The surface of adenosylcobinamide kinase that this nanobody covers consists of two helical stretches and the loop between them, with a few hydrophobic side chains among many charged, mostly acidic ones.

The target sequence: MILITGGSFQGKTEFAVMRFPERERIVHFEEQVRDWIREGLDPICQTERLVKEHPDSVVVIDEIGSGIVPMNQEERIWREAVGRAGCKIAESAVEVYRVMSGIGIRIK

The starting nanobody: QLQLVESGGGLVQAGGSLRLSCTASGSSDLIGWFRQGPGKEREFVAYINIGSGITYYADSVKGRFTISRDNAKNTLYLQMNSLKSEDTAVYYCAADTLGRISKTVWGKGTRVTVSS

Predicted structure:
Amino acid sequence: MILITGGSFQGKTEFAVMRFPERERIVHFEEQVRDWIREGLDPICQTERLVKEHPDSVVVIDEIGSGIVPMNQEERIWREAVGRAGCKIAESAVEVYRVMSGIGIRIK
Amino acid sequence: QLQLVESGGGLVQAGGSLRLSCTASGSSDLIGWFRQGPGKEREFVAYINIGSGITYYADSVKGRFTISRDNAKNTLYLQMNSLKSEDTAVYYCAADTLGRISKTVWGKGTRVTVSS
């Protein structure tokens, strides 16, 4: 498994396509976490299943930044879950990249 | 079902030019070219984001290769100038969607040989 992370609109999906064209891609993983929470599922448990079922995939996650603007409780729960799910993927990933302005930096 | 058909490959002398074509039978979000040289892994050459028109190039081809698209013909072109022996490869058209789960769709490839 390969993890690609970075802020929104940094060119993560393009990086994934150019660098790992032979691999299946799972993009917008932060939205998948949101869907699991809204379905009443444990996003960490579901992330562990995904790692087992898609061991050779590239997973792309938006880094959800903390703004100064107050968030509702649902969004705070979501951001925390994305952070924890991202850590679970990173533990299992053989490579981890952070993409910034279209430039991928390997951090694992 | 997206299908990609390349054409325009051939034998050319170093310093020469060649134009590759790729006709797509469907829609995608990113479309471009990869190549595989003898005994090498497939490598990125150039891509275009169809919606934004933004182009991407490998450093090894910047300034020599130009990617373009004819929307009316649903056809992608790669203009290759100042060719070098290192450009000898099978060139593959490649298309991608920006959906949640996806894989690259590949053409069959077209052979380019650059002789000295």

Numbering is sequential along each chain and follows no antibody scheme. Every structure and binding outcome here is computed, and none has been checked by experiment.

At the start, the binder's L30, F44, Y47 and Y56 cover the target's first helix around E14, V17 and M18. Its F34 and W106 meet target P21, and its R42 pairs with target E22. The binder's third loop, CDR3, runs beside the target loop and reaches the second helix. Each step changes the running best, initially this design.

In CDR3, S102 makes a backbone-to-backbone hydrogen bond with target R25, while T104 bonds to R25 and the backbone of target P21. Would the S102Y, T104W variant be expected to bind better or worse than the running best? Far worse, and no reliable pose emerges. Two large rings may crowd the target loop, though neither change is tested alone.

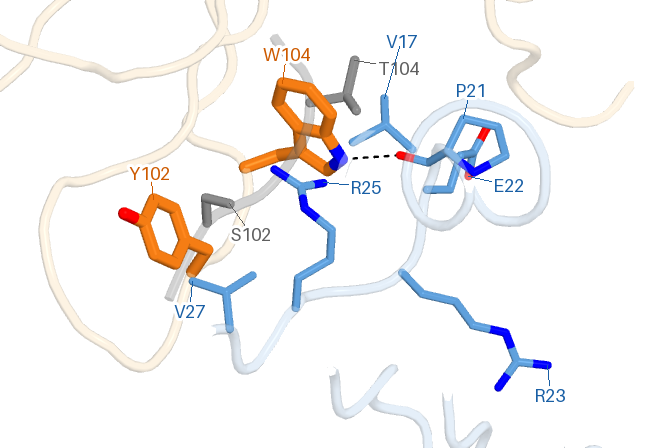
S102Y and T104W near target P21, R25 and V27, with old side chains gray, new ones orange and target residues blue. Here and below, any dashes link polar atoms that lie close in one sampled model; the discussion ignores those that don't recur across predictions.

Around the binder's CDR2, N49 grazes target E14, and Y56 lies against target E14 and M18. Does N49Y with Y56S represent an improvement? No, a predicted regression. Y49 rests on E14 and hydrogen-bonds to it, but S56 has no lasting contact, and the binder's L30 and L98 let go of target E14 and T13. The new ring apparently cannot make up for these losses.

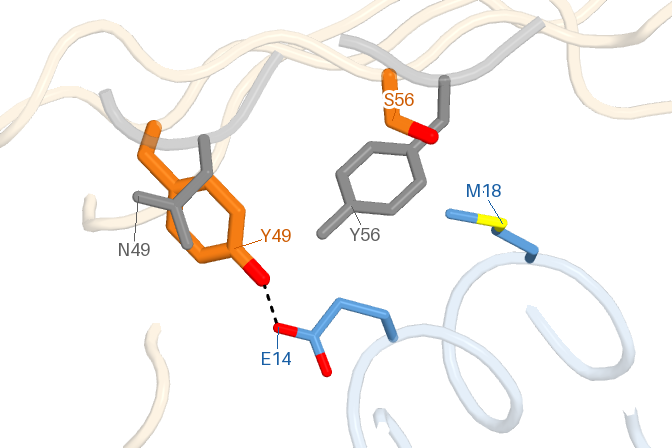
N49Y and Y56S beside target E14 and M18.

The binder's K103 leans on target E24, next to T104 with its bonds to P21 and R25. True or false: K103Y with T104E strengthens predicted binding? False; it weakens. Y103 bonds to the P21 backbone and touches target R23, but E104 holds nothing. The pose shifts, drawing binder F44 onto P21 and E22 while L30 and F34 lose their contacts. Threonine's bonds may help keep the nanobody in register.

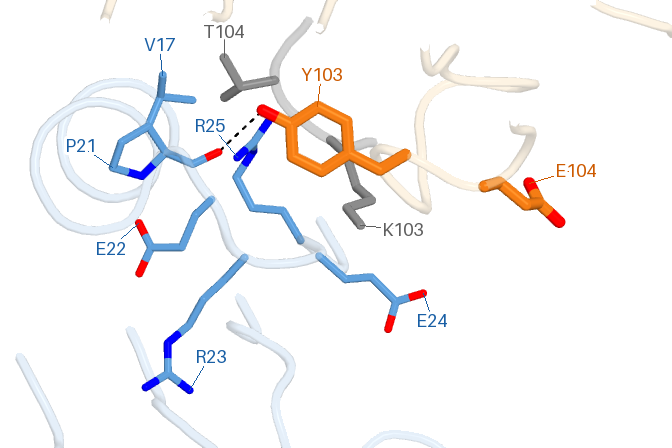
K103Y and T104E along the target loop from P21 to R25.

The binder's I101 also touches target E24, beside the backbone bond from S102 to R25. Does I101M with S102H damage the interface? Yes, binding is predicted to suffer badly. With no dependable pose, contacts cannot say why, although histidine's ring may fit poorly beside the paired backbones.

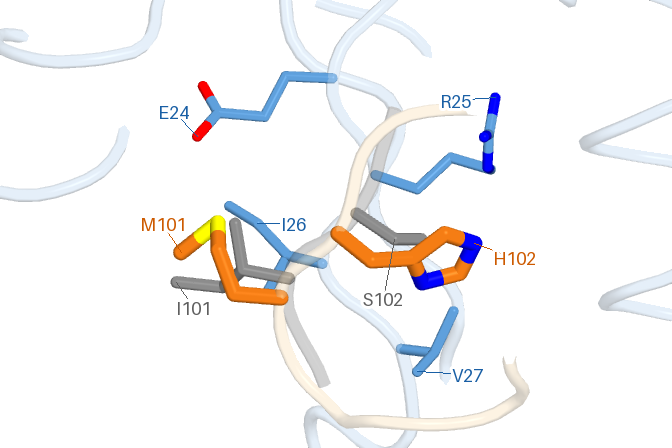
I101M and S102H with target E24, R25, I26 and V27.

Y56G removes the binder's ring from target E14 and M18, and K103E reverses the charge resting on target E24. Compared with the running best, has binding improved? No, predicted binding declines sharply, and the binder's placement becomes uncertain. Lost packing and repulsion from E24 could both contribute.

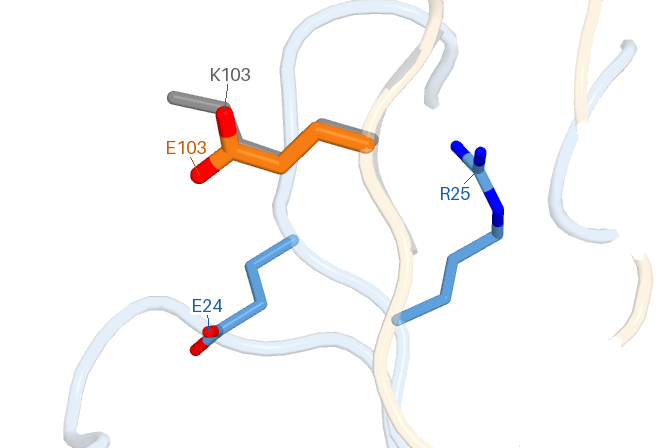
K103E beside target E24 and R25.

L98E replaces a binder leucine touching target T13, and T104E replaces the threonine bonded to P21 and R25. Would this variant bind better or worse? The prediction is far worse, with no settled pose. Adding two acids near an already acidic surface is a plausible cause.

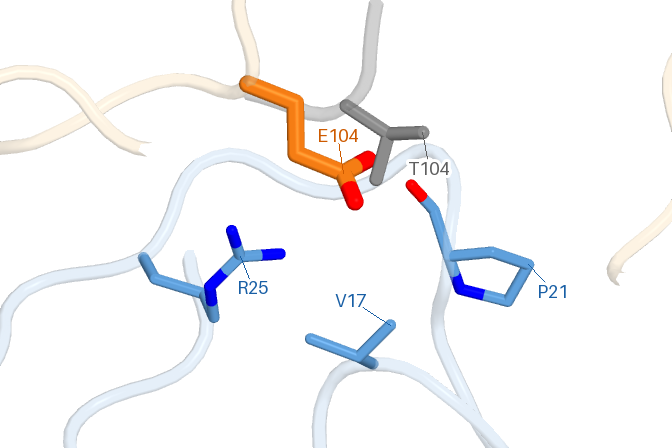
T104E near target V17, P21 and R25.

Now pair T104E, at that same hydrogen-bonding site, with I101Y, where the binder's isoleucine meets target E24. Is this an improvement? No, the computed result is a large regression, without a trustworthy pose. Losing threonine's hydroxyl probably hurts, but the tyrosine may share the blame.

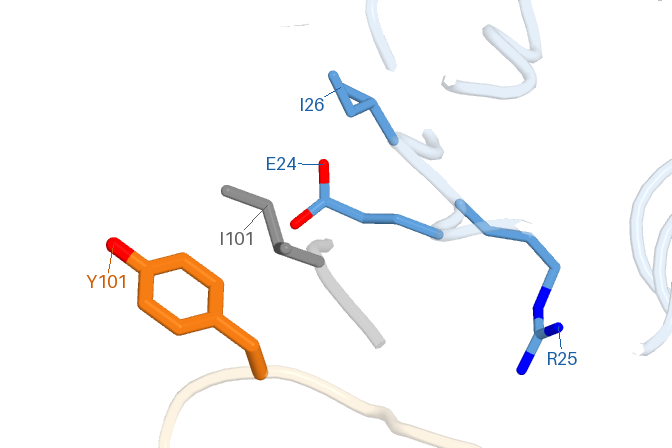
I101Y, laid onto the earlier design's pose, with target E24, R25 and I26.

Y56V alone puts a small branched side chain where the binder's tyrosine covers target E14 and M18. True or false: this strengthens binding? False; modelled binding gets weaker. V56 only brushes M18, and binder Y47 trades target V17 for E14. Valine seems too short to cover this part of the helix.

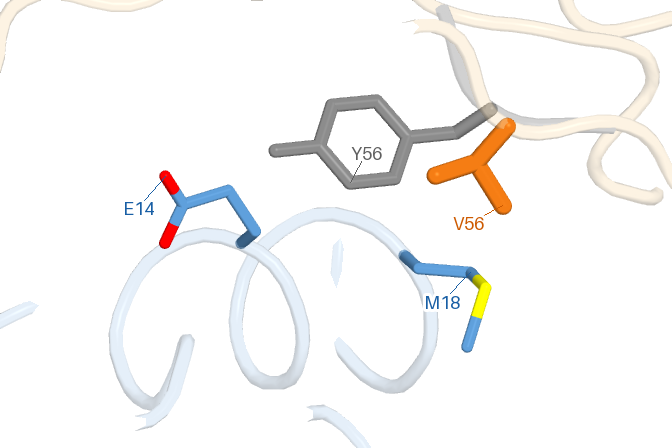
Y56V beside target E14 and M18.

The binder's D96 touches target V17 and forms a salt bridge with R25, whose backbone bonds to S102. Does D96Y with S102P harm the interface? Yes, severely in the prediction, and no convincing pose remains. Tyrosine cannot form the salt bridge and may be too bulky, while proline has no backbone NH to donate.

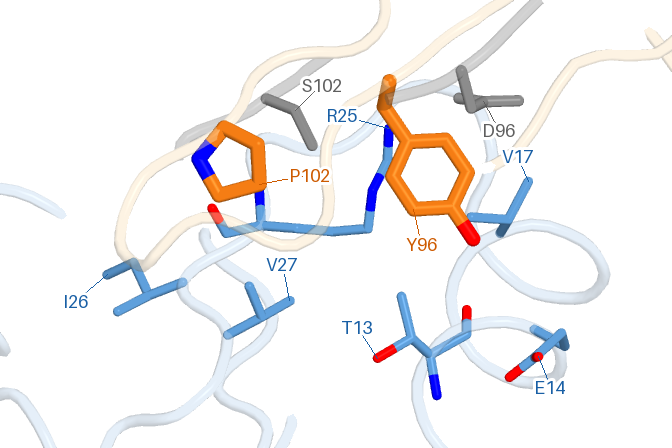
D96Y and S102P among target V17, R25 and V27.

I101K puts a positive charge where the binder touches target E24, and S102L enlarges the residue paired with R25. Has binding improved over the running best? No, it is predicted to fall steeply. The pose is too uncertain to show any new charge pair. Leucine's branching may suit this spot poorly, or the isoleucine's packing may be missed.

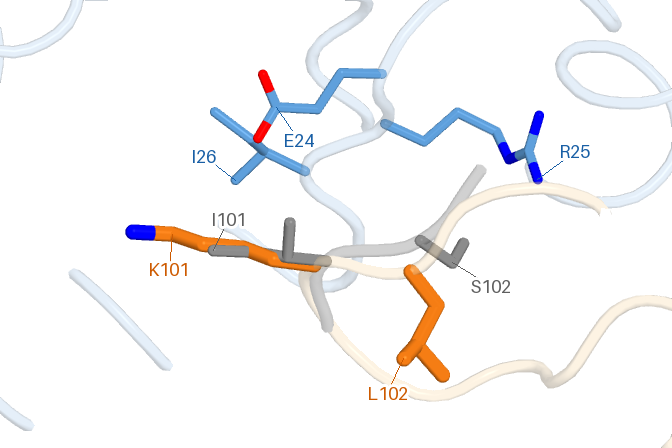
I101K and S102L with target E24, R25 and I26.

Take S102P by itself, at the binder's backbone link to target R25. Would it bind better or worse? Worse, by prediction. P102 rests against target R25 and V27, but its hydrogen bond is gone, as are binder R100's backbone bond to V27 and K103's contact with E24. Proline probably disrupts the backbone pairing, at a cost that new contacts on the first helix do not repay.

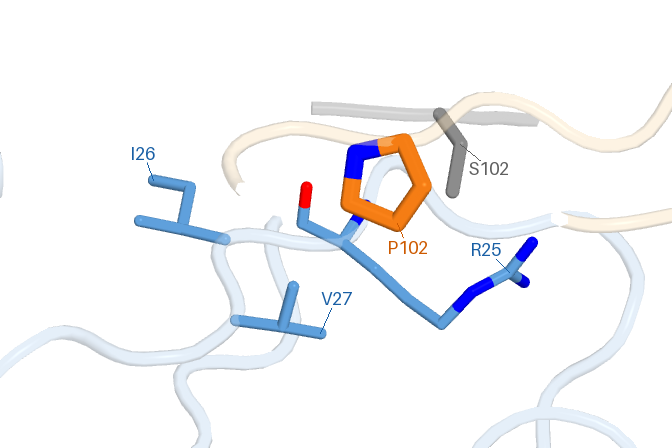
S102P against target R25, I26 and V27.

I31, in the binder's CDR1, has no regular contact with the target, while K103 lies on target E24. Does I31M with K103R represent an improvement? Yes, a predicted improvement, and both changes enter the running best. M31 still makes no lasting contact and R103 still lies on E24, so the contacts do not explain the gain. Arginine may suit the acidic neighbour, or methionine may help the nanobody's own packing.

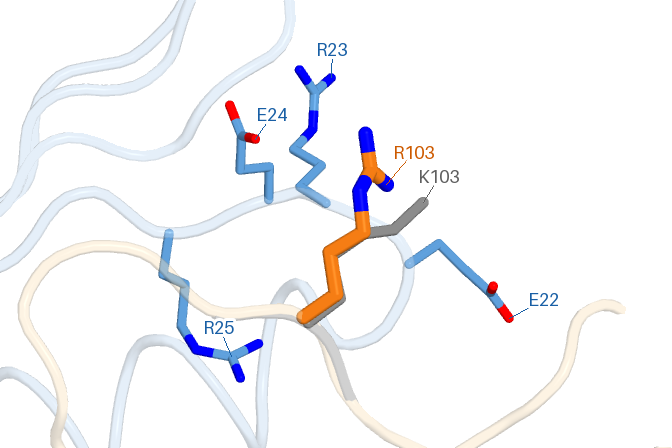
K103R beside target E22, R23, E24 and R25.

Also in CDR1, D29 has no consistent partner on the target. True or false: D29Y strengthens binding? True, predicted binding improves, and the change is carried forward. Y29 and its neighbour L30 settle on target T13 as binder L98 leaves it. R103 gains a salt bridge to E24, while D96 loses its hold on V17 and R25. Trading an idle acid for a ring that covers the helix likely helps.

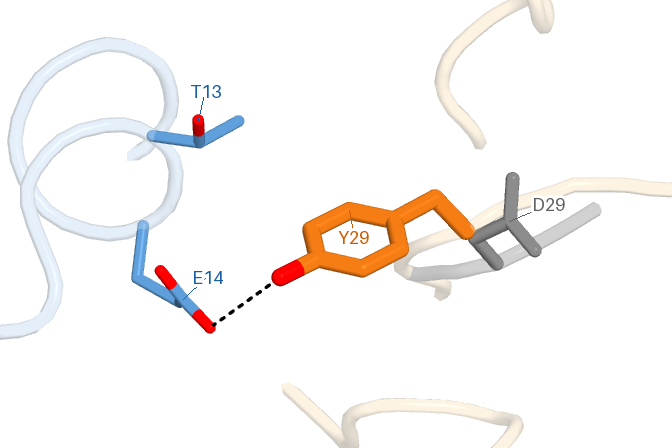
D29Y near target T13 and E14.

The binder's R100 pairs backbones with target V27 and reaches the second helix, touching E31 and forming a salt bridge with D35. Does R100L damage the interface? Yes, binding is expected to suffer greatly. L100 keeps the backbone bond and touches target I26 and Q32, and binder D96 regains its bridge to R25, but the link to D35 is gone. Hydrophobic contact seems a poor substitute for that charge pair.

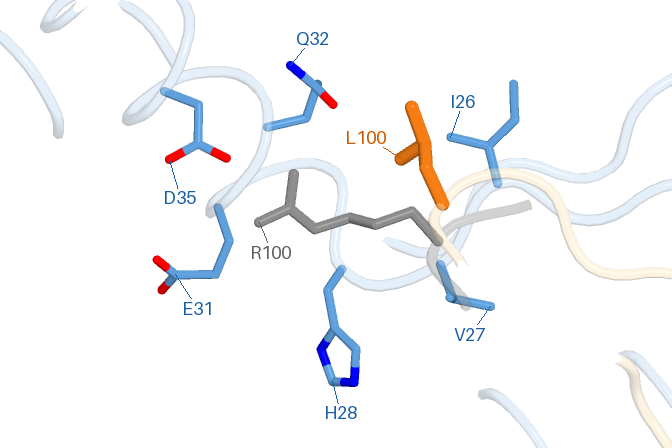
R100L among target I26, V27, E31, Q32 and D35.

In the running best, Y29 covers target T13, and Y47 sits on target V17 and M18. Has the Y29Q, Y47W version improved on it? No, computed binding declines. W47 keeps the same partners, whereas Q29 loses touch with the target. The missing ring at 29 is the likelier cause, though tryptophan's effect is not isolated.

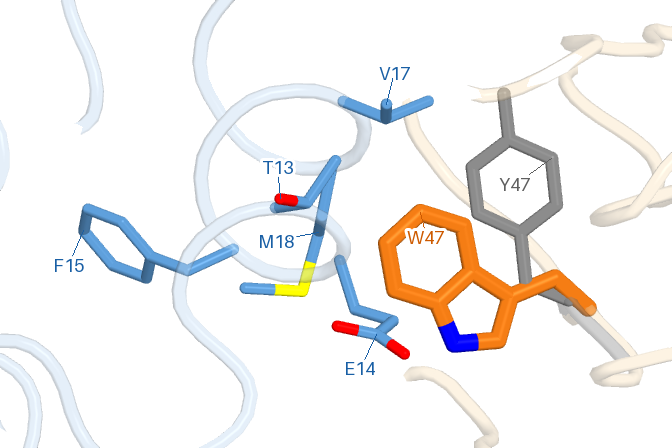
Y47W near target E14, V17 and M18.

By now the binder's D96 only skims target R25, while S102 holds R25 through its backbone bond and a further hydrogen bond. Would the D96P, S102Q variant bind better or worse? Better, in the prediction, and it becomes the running best. P96 rests on target V17, and Q102 keeps the backbone bond while reaching target V27. Elsewhere binder Y47 moves from V17 to E14, Y56 leaves E14 and L30 leaves T13. Proline may steady CDR3, and unbranched, flexible glutamine may fit where rings and leucine perhaps cannot, but neither earns the credit alone.

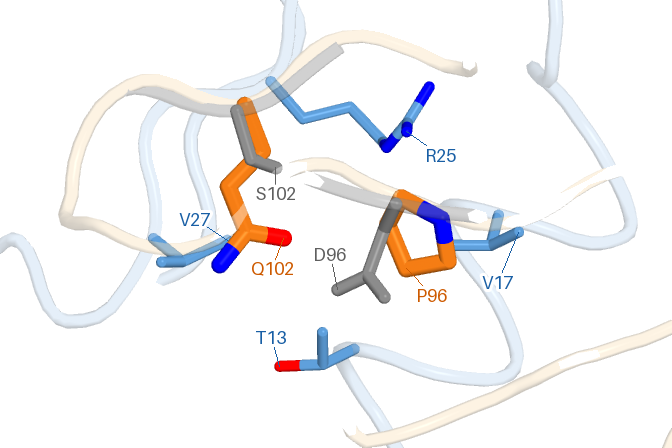
D96P and S102Q with target T13, V17, R25 and V27.

R100E and I101E put acids where the binder's arginine engages target V27, E31 and D35 and its isoleucine touches E24. Is this an improvement? No, a large predicted regression. The backbone bond to V27 survives, but E100 lies close to D35 and E101 close to E24, so repulsion is the likely reason.

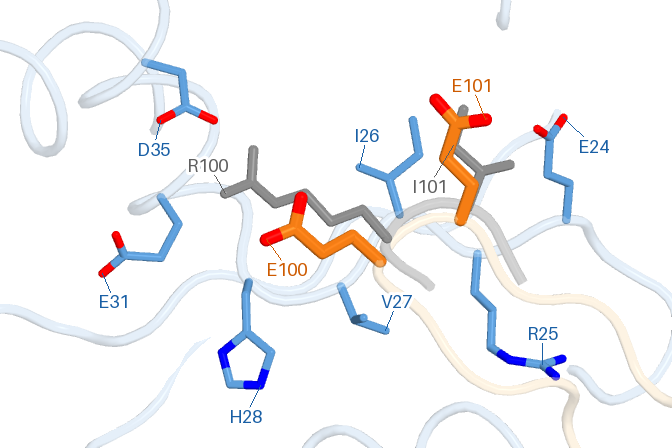
R100E and I101E near target E24, V27, E31 and D35.

The best design in the series carries D29Y, I31M, D96P, S102Q and K103R. It has a confidently modelled interface and is predicted to bind far better than the start.

Its sequence: QLQLVESGGGLVQAGGSLRLSCTASGSSYLMGWFRQGPGKEREFVAYINIGSGITYYADSVKGRFTISRDNAKNTLYLQMNSLKSEDTAVYYCAAPTLGRIQRTVWGKGTRVTVSS

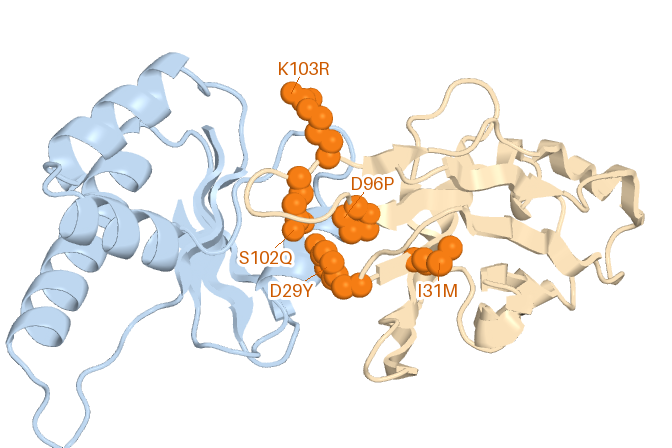
The whole final complex, with the target pale blue, the binder pale orange and side chains that differ from the start as orange spheres.

What does this target want from a binder? The predictions favor a CDR3 that pairs its backbone with target V27 and R25 through positions 100 and 102, with arginines at 100 and 103 to meet target D35 and E24. They favor keeping isoleucine at 101 and a small hydrogen-bonding threonine at 104, and combining proline at 96 with glutamine at 102, although this evidence comes from paired changes.

On the first helix they favor a ring at binder position 29 over target T13, with L30, F44 and Y47 covering E14, V17 and M18. Tyrosine also beats valine at 56, though it is not among the final design's steady contacts. The binder's F34, W106 and R42 hold target P21 and E22, but are never varied.

The predictions argue against proline at 102 and against losing the positive charge at 100. Less directly, they discourage rings or leucine at 102, large rings at 96 and 104, and new acids along CDR3, which faces a surface already rich in negative charge.